The starting design is an antibody Fv that sits across the helices and an adjoining loop of a CsbD family protein from Chloroflexota.

Target: MADHSLRDRIQGDWKQLSGSVHHEWSKLTRDDVGQIKGNVEILAGKIQERYSVTEAEASKQIEQWISTFQAYKAKQTNSDPSSES

Starting design: VH: DVQLQESGPSLVKPSQTLSLTCSVTGDSISDDNMSWIRKFPGNRLEYMGYVELDGDAFYNPSLKSRISITRDTSKNQYYLDLNSVTTEDTATYYCANGKGEYWGQGTLVTVSA VL: DIVLTQSPATLSVTPGNSVSLSCRASQSVDFALHWYQQKSHESPRLLIKYIAPRESGIPSRFRGRGRGTRFRLSINSVETEDFGMYFCQQFMDDEETFGGGTKLEIK

This is the structural model for those sequences.
């Protein structure tokens, strides 16, 4: 079962995250992605099914993906990329 | 041991159908969504579309009236058909997996009378 | 439709110097932006996923950054094997798009 912290993070940002799911996991179809609706347990289940991986491995992949997005969001509030040389 | 390889004619006449095959080796990507991309002589890349494991395909709107992307899972092959070609379709054609991790070597197709 | 505009079109540099390549999107692509390198007579090679993380085997001299609609790829201390084309790619809508590319060439 996915971590509760992970569930909250994906649900809170699902509108933005859903656009990249299909490309992050290229074995998922558009119909697969449409069924997730921010539910991390469903996403993890689709990954397990399509990639034949454990729940622990699916959760690890989801954690890495969410962490990348959240690092991006944090930078949107802090600095302007054009200010670097 | 993943390999993608494009094959098909290198010369096609205007108004004909361009037909290409992508042959895929490697169990890790056999069920991946597969894309076609082309590179024009001026180095511009154009994403053409992709096909899902269930056979549903999605196309660049600029090509939608004349493109078809299909697959044969028993042969692990993917196909591009582009109808009614003109000289503006001269390009190097690539197949790639959906994440863009693996690309074929590309095949140059020239459309000329 | 999301348009990616890359600048400059061509960038001439002496090996050892550093460069920064620009990619601007016509609307937000969130973090769904990749960078590709394509050397002469080769297929495109994925360098950077999701704005900043480097793919396995990509040297640390390549750095991606960006926010909103403005993205950059920096190459610190350019090496001779770095010359070629660089493309940004977005995948936020049903059709993916590439930028027009920047050609990095020896000065």
């Amino acid at each position: 079962m996915a971590d509760h912290s992970l569930r909250d993070r994906i649900q809170g940002d699902w509108k933005q995250l859903s656009g990249s799911v299909h490309h992050e996991w290229s074995k998922l179809t558009r119909d697969d992605v449409g069924q997730i609706k921010g539910n991390v347990e469903i996403l993890a289940g689709k990954i397990q099914e399509r990639y034949s991986v454990t729940e622990a491995e699916a959760s690890k992949q989801i954690e890495q993906w969410i962490s990348t997005f959240q690092a991006y969001k944090a930078k949107q509030t802090n600095s302007d990329p054009s200010s670097e040389s | 041991d993943v390999q993608l390889q494009e094959s098909g004619p290198s010369l096609v006449k205007p108004s004909q159908t361009l037909s290409l095959t992508c042959s895929v080796t490697g169990d890790s990507i056999s069920d991946d969504n597969m894309s076609w991309i082309r590179k024009f002589p001026g180095n511009r890349l154009e994403y053409m579309g992709y096909v899902e494991l269930d056979g549903d395909a999605f196309y660049n709107p600029s090509l939608k009236s004349r493109i078809s992307i299909t697959r044969d899972t028993s042969k692990n092959q993917y196909y591009l058909d582009l109808n009614s070609v003109t000289t503006e379709d001269t390009a190097t054609y690539y197949c790639a997996n959906g994440k863009g991790e693996y690309w074929g070597q590309g095949t140059l197709v020239t459309v000329s009378a | 439709d999301i348009v990616l505009t890359q600048s400059p079109a061509t960038l001439s540099v002496t090996p050892g110097n550093s460069v920064s390549l620009s990619c601007r999107a016509s609307q937000s692509v969130d973090f769904a932006l990749h960078w590709y390198q394509q050397k002469s007579h080769e297929s495109p090679r994925l360098l950077i996923k999701y704005i900043a993380p480097r793919e396995s085997g990509i040297p640390s001299r390549f750095r991606g950054r960006g926010r909103g609609t403005r993205f950059r790829l920096s190459i610190n201390s350019v090496e001779t094997e770095d010359f070629g084309m660089y493309f940004c790619q977005q995948f936020m809508d049903d059709e993916e798009t590439f930028g027009g590319g920047t050609k990095l060439e020896i000065k």

All structures and binding effects are computed from modelled interfaces, not measured. H: and L: mark the heavy and light chains, each numbered sequentially, and target residues have no prefix. The heavy chain meets His22 and the stretch from Ser26 to Arg30, while the light chain covers His23 and sets L:Phe31 against Thr68, Phe69 and Tyr72. Each variant is built on and compared with the reference, the best design so far.

Substituting L:aspartate 30 to serine and L:tyrosine 50 to leucine enhances predicted affinity. The serine packs against Gln16 and hydrogen bonds to its backbone, replacing a bond to Tyr72. The leucine loses the Glu24 hydrogen bond and only grazes Trp65 and Thr68. Neither edit is isolated, and both enter the reference.

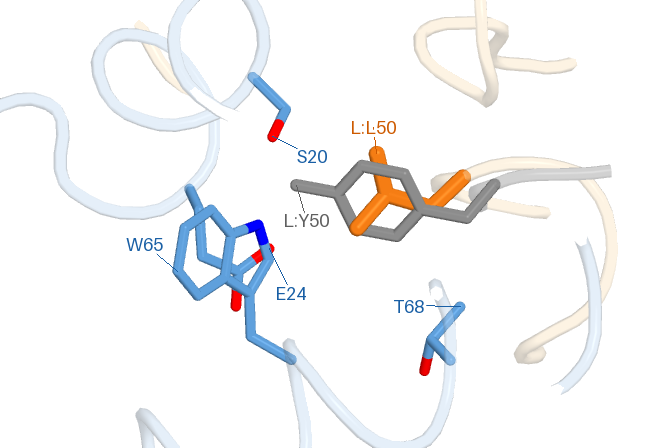
L:tyrosine 50 to leucine near Glu24, Trp65 and Thr68, with the old side chain gray, the new orange and target residues blue. Here and below, any dashes link polar atoms that lie close in one sampled model; the text goes by what most predictions agree on, which may be fewer bonds.

After H:glutamate 52 to glutamine and L:phenylalanine 91 to valine, the binder shows a predicted loss in affinity. The glutamine keeps the bond to Arg30's backbone but stops packing against that residue, perhaps for want of negative charge. The smaller valine retains His23 but loses Ser20.

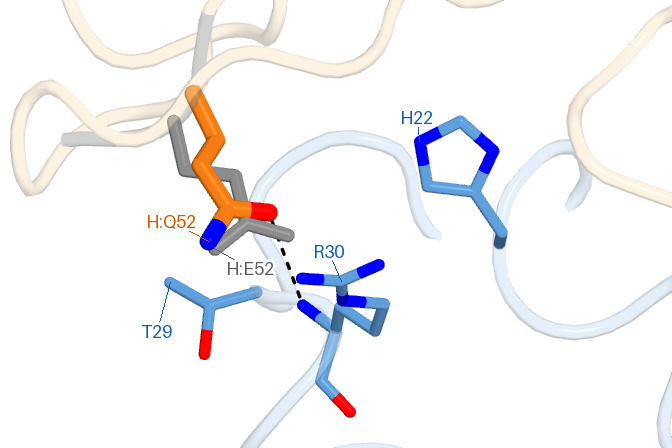
H:glutamate 52 to glutamine near His22, Thr29 and Arg30.

Per the model, H:asparagine 33 to tyrosine with L:methionine 92 to alanine greatly lowers affinity. The tyrosine lies against His22 and Ser26, but backbone bonds to Ser26 and Leu28 disappear. The pose shifts and salt bridges to Lys27 and Glu24 break. The alanine, like the methionine, makes only glancing contact.

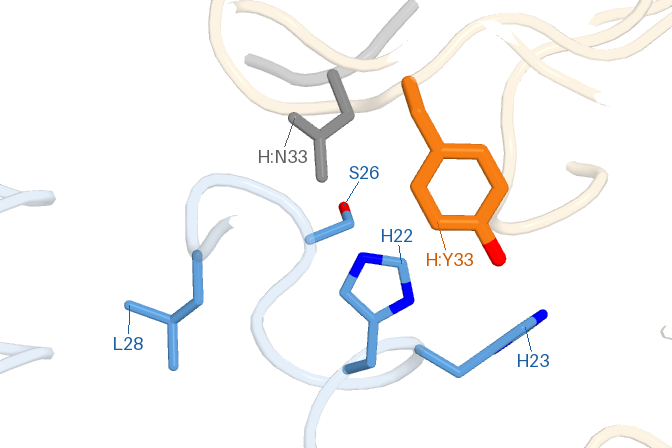
H:asparagine 33 to tyrosine beside His22, Ser26 and Leu28.

Incorporating H:phenylalanine 58 to glutamate, H:glycine 98 to arginine, L:phenylalanine 31 to glutamate and L:aspartate 93 to alanine sharply reduces predicted affinity. Despite new bonds to Arg30 and His22, the binder shifts, and L:Glu31 retains only Phe69 from a broad, largely hydrophobic patch. A carboxylate plausibly suits that surface poorly.

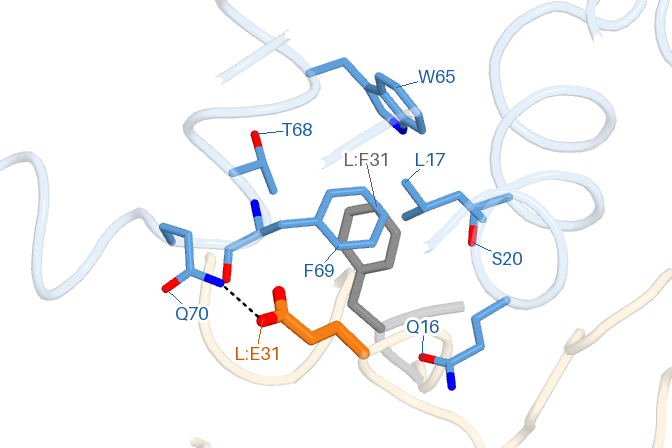
L:phenylalanine 31 to glutamate among Leu17, Trp65, Thr68 and Phe69.

With H:asparagine 33 to tyrosine and L:phenylalanine 91 to valine, affinity is expected to increase. The tyrosine spans His22, His23 and Ser26 while preserving the main-chain bond to Ser26, and the valine also touches His23. Both edits appeared in losing variants, so either their earlier partners were costly or these two complement each other. This variant becomes the reference.

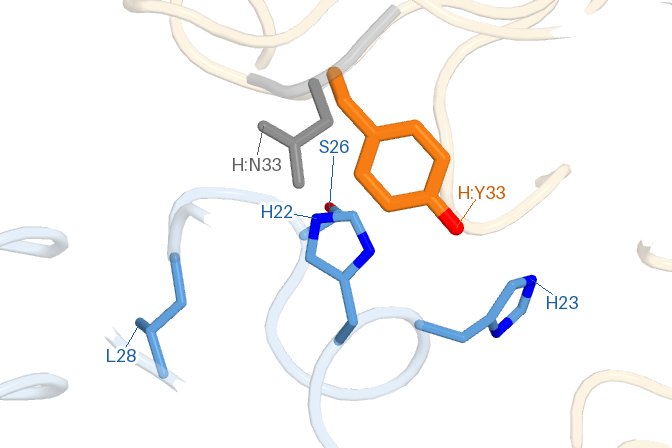
H:asparagine 33 to tyrosine beside His22, His23 and Ser26.

Substituting L:serine 30 to arginine and L:proline 53 to leucine greatly reduces predicted affinity. The arginine gives up the bond to Gln16's backbone, and the leucine scarcely reaches Thr68, where the proline rested. Both side chains grow, yet neither appears to fit as closely.

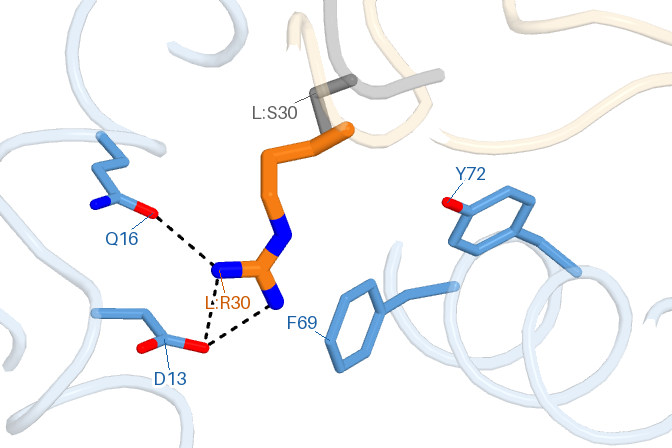
L:serine 30 to arginine near Gln16 and Tyr72.

After H:serine 28 to asparagine and L:aspartate 94 to tyrosine, computed affinity falls below the reference. The asparagine preserves a backbone bond to Lys27. The tyrosine packs against Ser18, Gly19, His22 and Arg30 but forfeits the Arg30 salt bridge. H:Asp56 gains one instead, so the contacts do not clearly explain the loss.

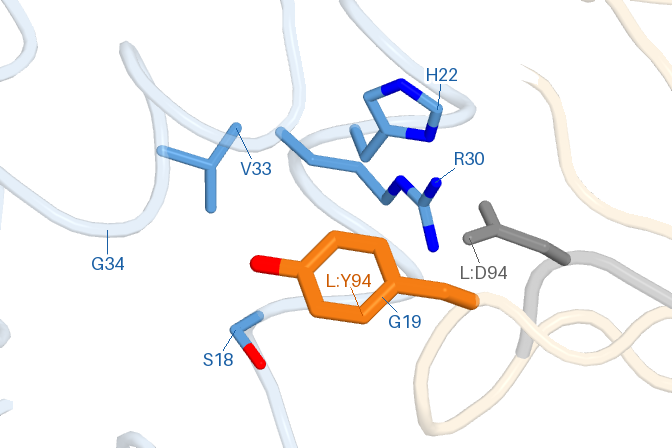
L:aspartate 94 to tyrosine near Ser18, Gly19, His22 and Arg30.

Per the model, L:serine 30 to aspartate with L:glutamate 96 to tyrosine lowers affinity substantially. The aspartate still touches Gln16 but, lacking a hydroxyl donor, no longer bonds to its backbone. The tyrosine engages His22 and His23, possibly competing with H:Tyr33, which loses its His23 packing.

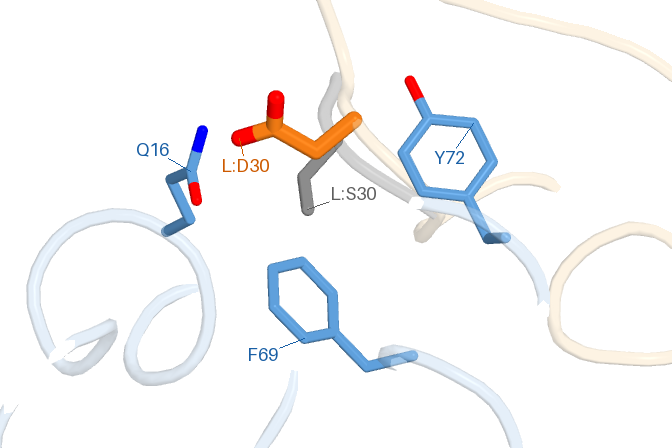
L:serine 30 to aspartate near Gln16, Phe69 and Tyr72.

Incorporating H:serine 28 to arginine and H:glycine 98 to phenylalanine sharply reduces modelled affinity. The arginine finds no stable partner, losing the Lys27 bond. The phenylalanine trades a backbone bond to His23 for packing on the residues H:Tyr33 covers, and that tyrosine's contacts rearrange, suggesting crowding.

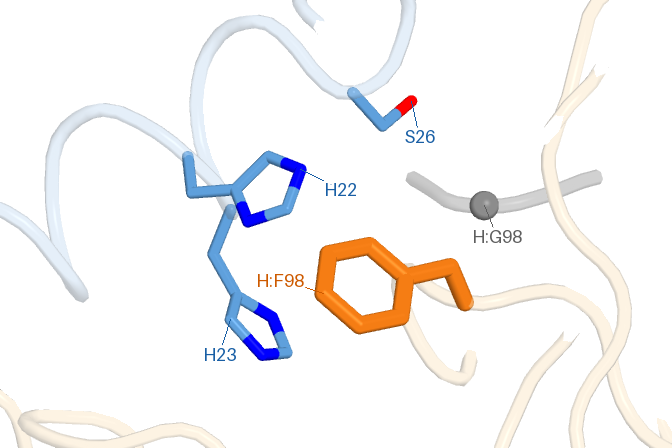
H:glycine 98 to phenylalanine beside His22, His23 and Ser26.

With H:glutamate 52 to aspartate, L:serine 30 to aspartate, L:isoleucine 51 to alanine and L:valine 91 to phenylalanine, affinity is expected to decrease greatly. The shorter H:Asp52 no longer reaches His22, L:Asp30 loses the Gln16 bond, and the alanine leaves Tyr72. The phenylalanine regains Ser20, but the pose shifts and no single edit can be blamed.

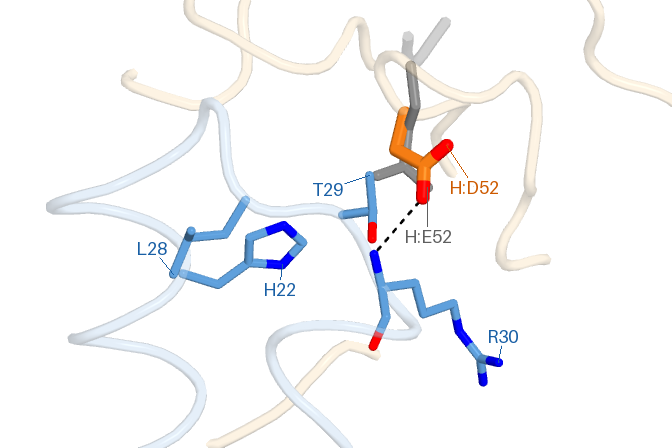
H:glutamate 52 to aspartate near His22, Thr29 and Arg30.

Substituting H:aspartate 31 to tyrosine and H:glutamate 52 to threonine strongly reduces predicted affinity. The tyrosine still rests against Lys27, though without a complementary charge. The threonine, presumably too short, keeps none of the glutamate's contacts with His22, Thr29 and Arg30.

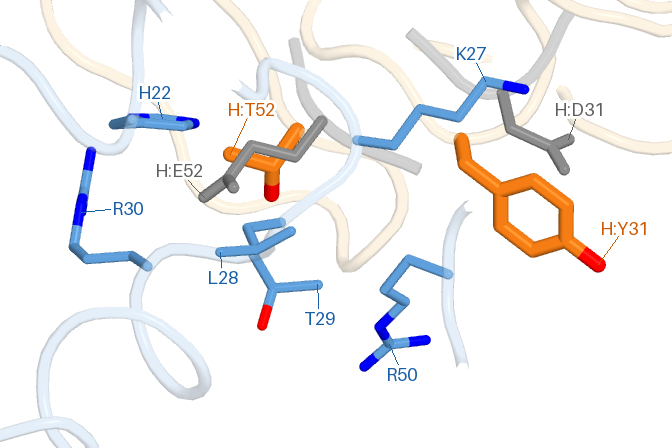
H:glutamate 52 to threonine and H:aspartate 31 to tyrosine near His22, Lys27, Thr29 and Arg30.

After H:aspartate 31 to tyrosine and L:leucine 50 to valine, the binder shows a large predicted loss in affinity. The tyrosine maintains Lys27 packing, but neighbouring H:Asp32 loses its salt bridge to that lysine. The valine touches Tyr72 instead of Thr68, which L:Phe31 also leaves, so both sites may contribute.

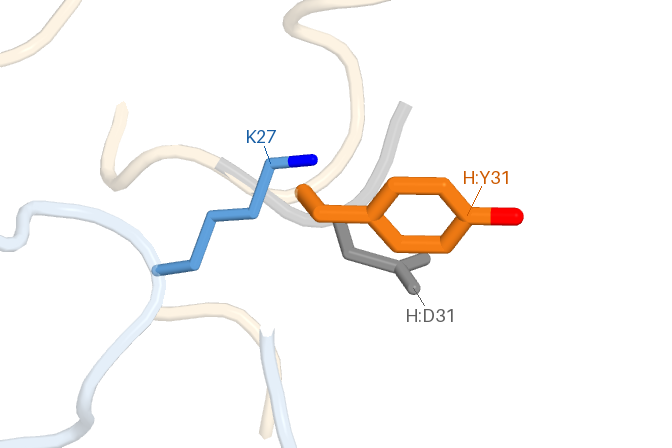
H:aspartate 31 to tyrosine beside Lys27.

Per the model, H:aspartate 31 to tryptophan with L:serine 30 to phenylalanine greatly lowers affinity. The tryptophan stays on Lys27, and the phenylalanine spreads over Asp13, Gln16, Leu17, Phe69 and Tyr72. The extra packing apparently cannot offset losing the Gln16 hydrogen bond and the salt bridge from H:Asp32 to Lys27.

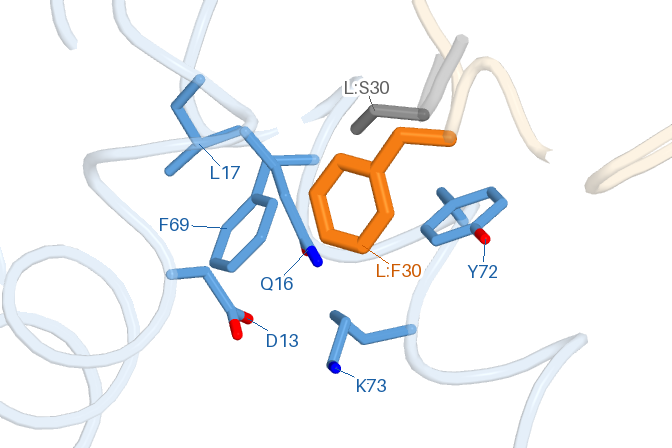
L:serine 30 to phenylalanine among Asp13, Gln16, Leu17, Phe69 and Tyr72.

Incorporating H:aspartate 31 to histidine, H:tyrosine 50 to valine, L:phenylalanine 31 to methionine and L:aspartate 94 to glycine sharply reduces predicted affinity. The replaced residues contacted Lys27, His22, the hydrophobic patch and Arg30, respectively. The variant cannot be placed reliably on the target, so its contacts are unknown.

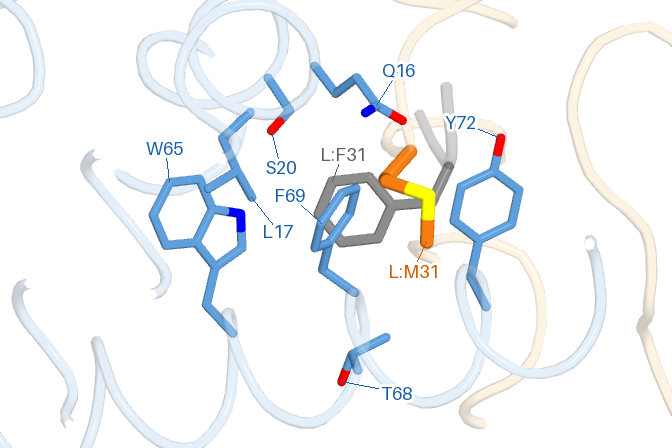
L:phenylalanine 31 to methionine, overlaid on the reference pose near Leu17, Trp65, Phe69 and Tyr72.

With L:histidine 34 to phenylalanine and L:isoleucine 51 to proline, affinity is expected to drop steeply. The phenylalanine packs against His23 but cannot hydrogen bond to it. The proline retains Tyr72 but may strain its own loop. The binder shifts, losing heavy-chain bonds to Ser26 and Lys27.

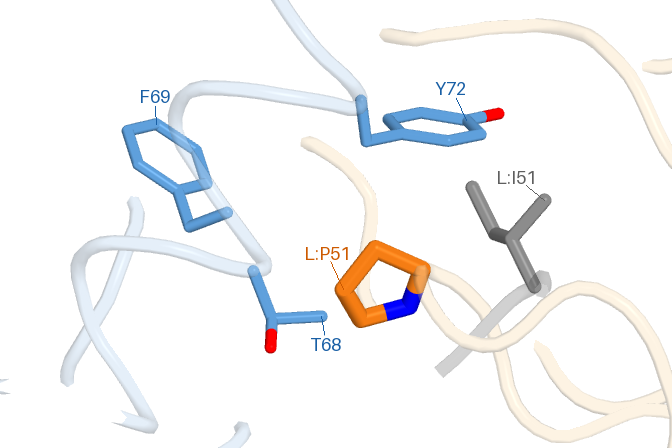
L:isoleucine 51 to proline near Thr68, Phe69 and Tyr72.

Substituting H:tyrosine 33 to valine and L:glutamate 96 to glutamine greatly reduces computed affinity. The valine keeps only Ser26 packing, losing both histidines and the main-chain bond, and the H:Asp32 salt bridge to Lys27 breaks. The glutamine brushes His23 as the glutamate did, though its lost charge could also matter.

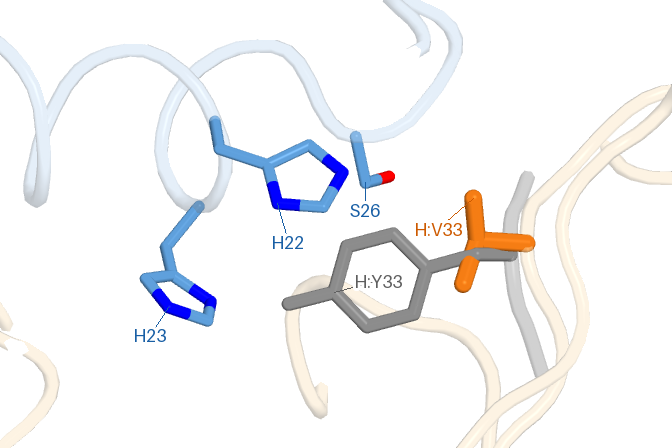
H:tyrosine 33 to valine beside His22, His23 and Ser26.

After H:aspartate 32 to glutamate, L:leucine 50 to tyrosine, L:alanine 52 to aspartate and L:proline 53 to isoleucine, the binder shows a predicted gain in affinity. The restored tyrosine bonds to Glu24 and packs against Trp65 and Thr68. L:Asp52 adds a salt bridge to Lys75, and the isoleucine keeps Thr68. H:Glu32 retains the Ser26 bond while trading the Lys27 salt bridge for packing. Their contributions cannot be separated, and all four are carried forward.

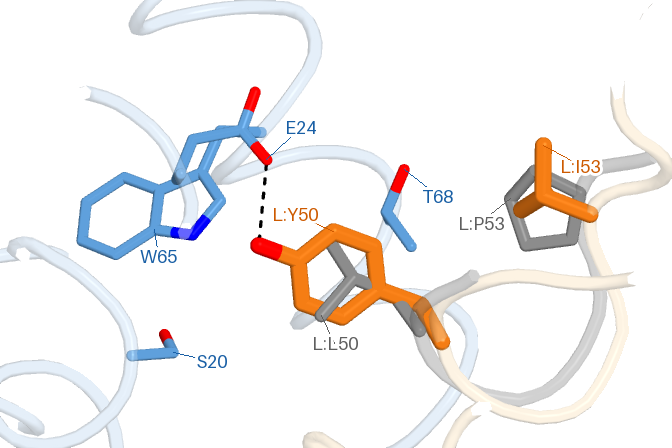
L:leucine 50 to tyrosine and L:proline 53 to isoleucine near Glu24, Trp65 and Thr68.

Per the model, combining H:tyrosine 33 to tryptophan, H:leucine 53 to asparagine, L:tyrosine 50 to phenylalanine and L:aspartate 93 to glutamate greatly lowers affinity. The tryptophan bonds to His22, but H:Glu52 loses its packing there. The phenylalanine lacks the hydroxyl for bonding Glu24 and leaves Trp65 and Thr68, a plausible cost. The other two new residues make little or no contact.

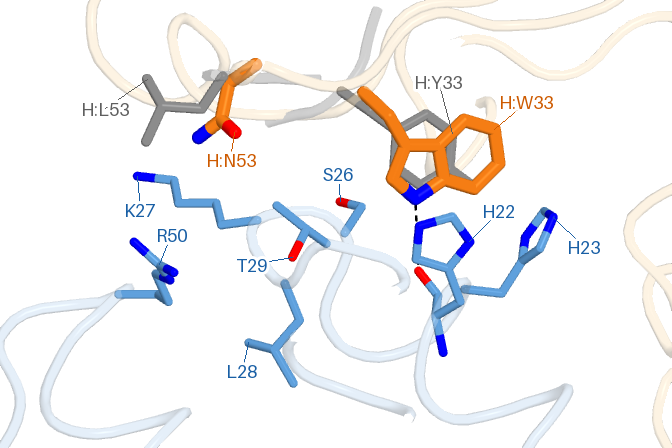
H:tyrosine 33 to tryptophan and H:leucine 53 to asparagine near His22, His23, Ser26, Lys27 and Thr29.

The best design carries H:Glu32, H:Tyr33, L:Ser30, L:Asp52, L:Ile53 and L:Val91, with the original L:Tyr50 restored. Its interface is modelled confidently, and its predicted affinity is far above that of the start.

Final design: VH: DVQLQESGPSLVKPSQTLSLTCSVTGDSISDEYMSWIRKFPGNRLEYMGYVELDGDAFYNPSLKSRISITRDTSKNQYYLDLNSVTTEDTATYYCANGKGEYWGQGTLVTVSA VL: DIVLTQSPATLSVTPGNSVSLSCRASQSVSFALHWYQQKSHESPRLLIKYIDIRESGIPSRFRGRGRGTRFRLSINSVETEDFGMYFCQQVMDDEETFGGGTKLEIK

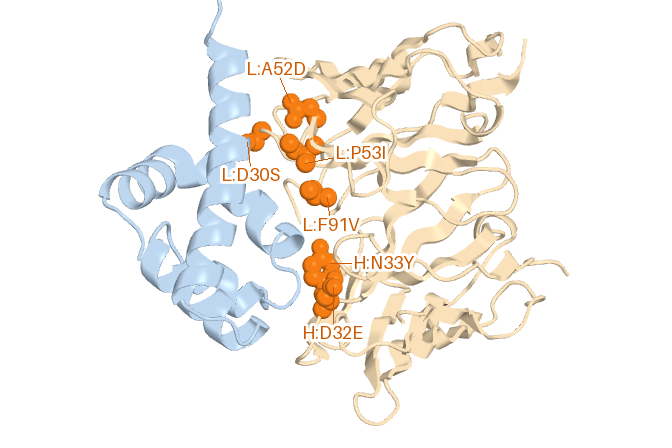
The final complex, with the target pale blue, the binder pale orange and side chains that differ from the start as orange spheres.

The predictions favor a binder that holds two surfaces, although grouped edits make each preference an inference. On the patch formed by Leu17, Trp65, Thr68, Phe69 and Tyr72, they favor aromatic L:Phe31, flanked by aliphatic L:Ile51 and L:Ile53. Its rim takes polar partners: small L:Ser30 for Gln16's backbone, acidic L:Asp52 for Lys75, and L:Tyr50 for Glu24, though leucine is tolerated there.

Around His22, His23 and Ser26, they favor H:Tyr33 paired with compact L:Val91, alongside H:Gly98 and L:His34. Acidic residues suit the basic stretch nearby, with H:Asp31 and H:Glu32 by Lys27, and L:Asp94 and the long H:Glu52 by Arg30. The predictions disfavor charge at L:31, bulk at L:30, H:31 or H:98, shortening H:52, and extra packing bought at the cost of existing hydrogen bonds and salt bridges.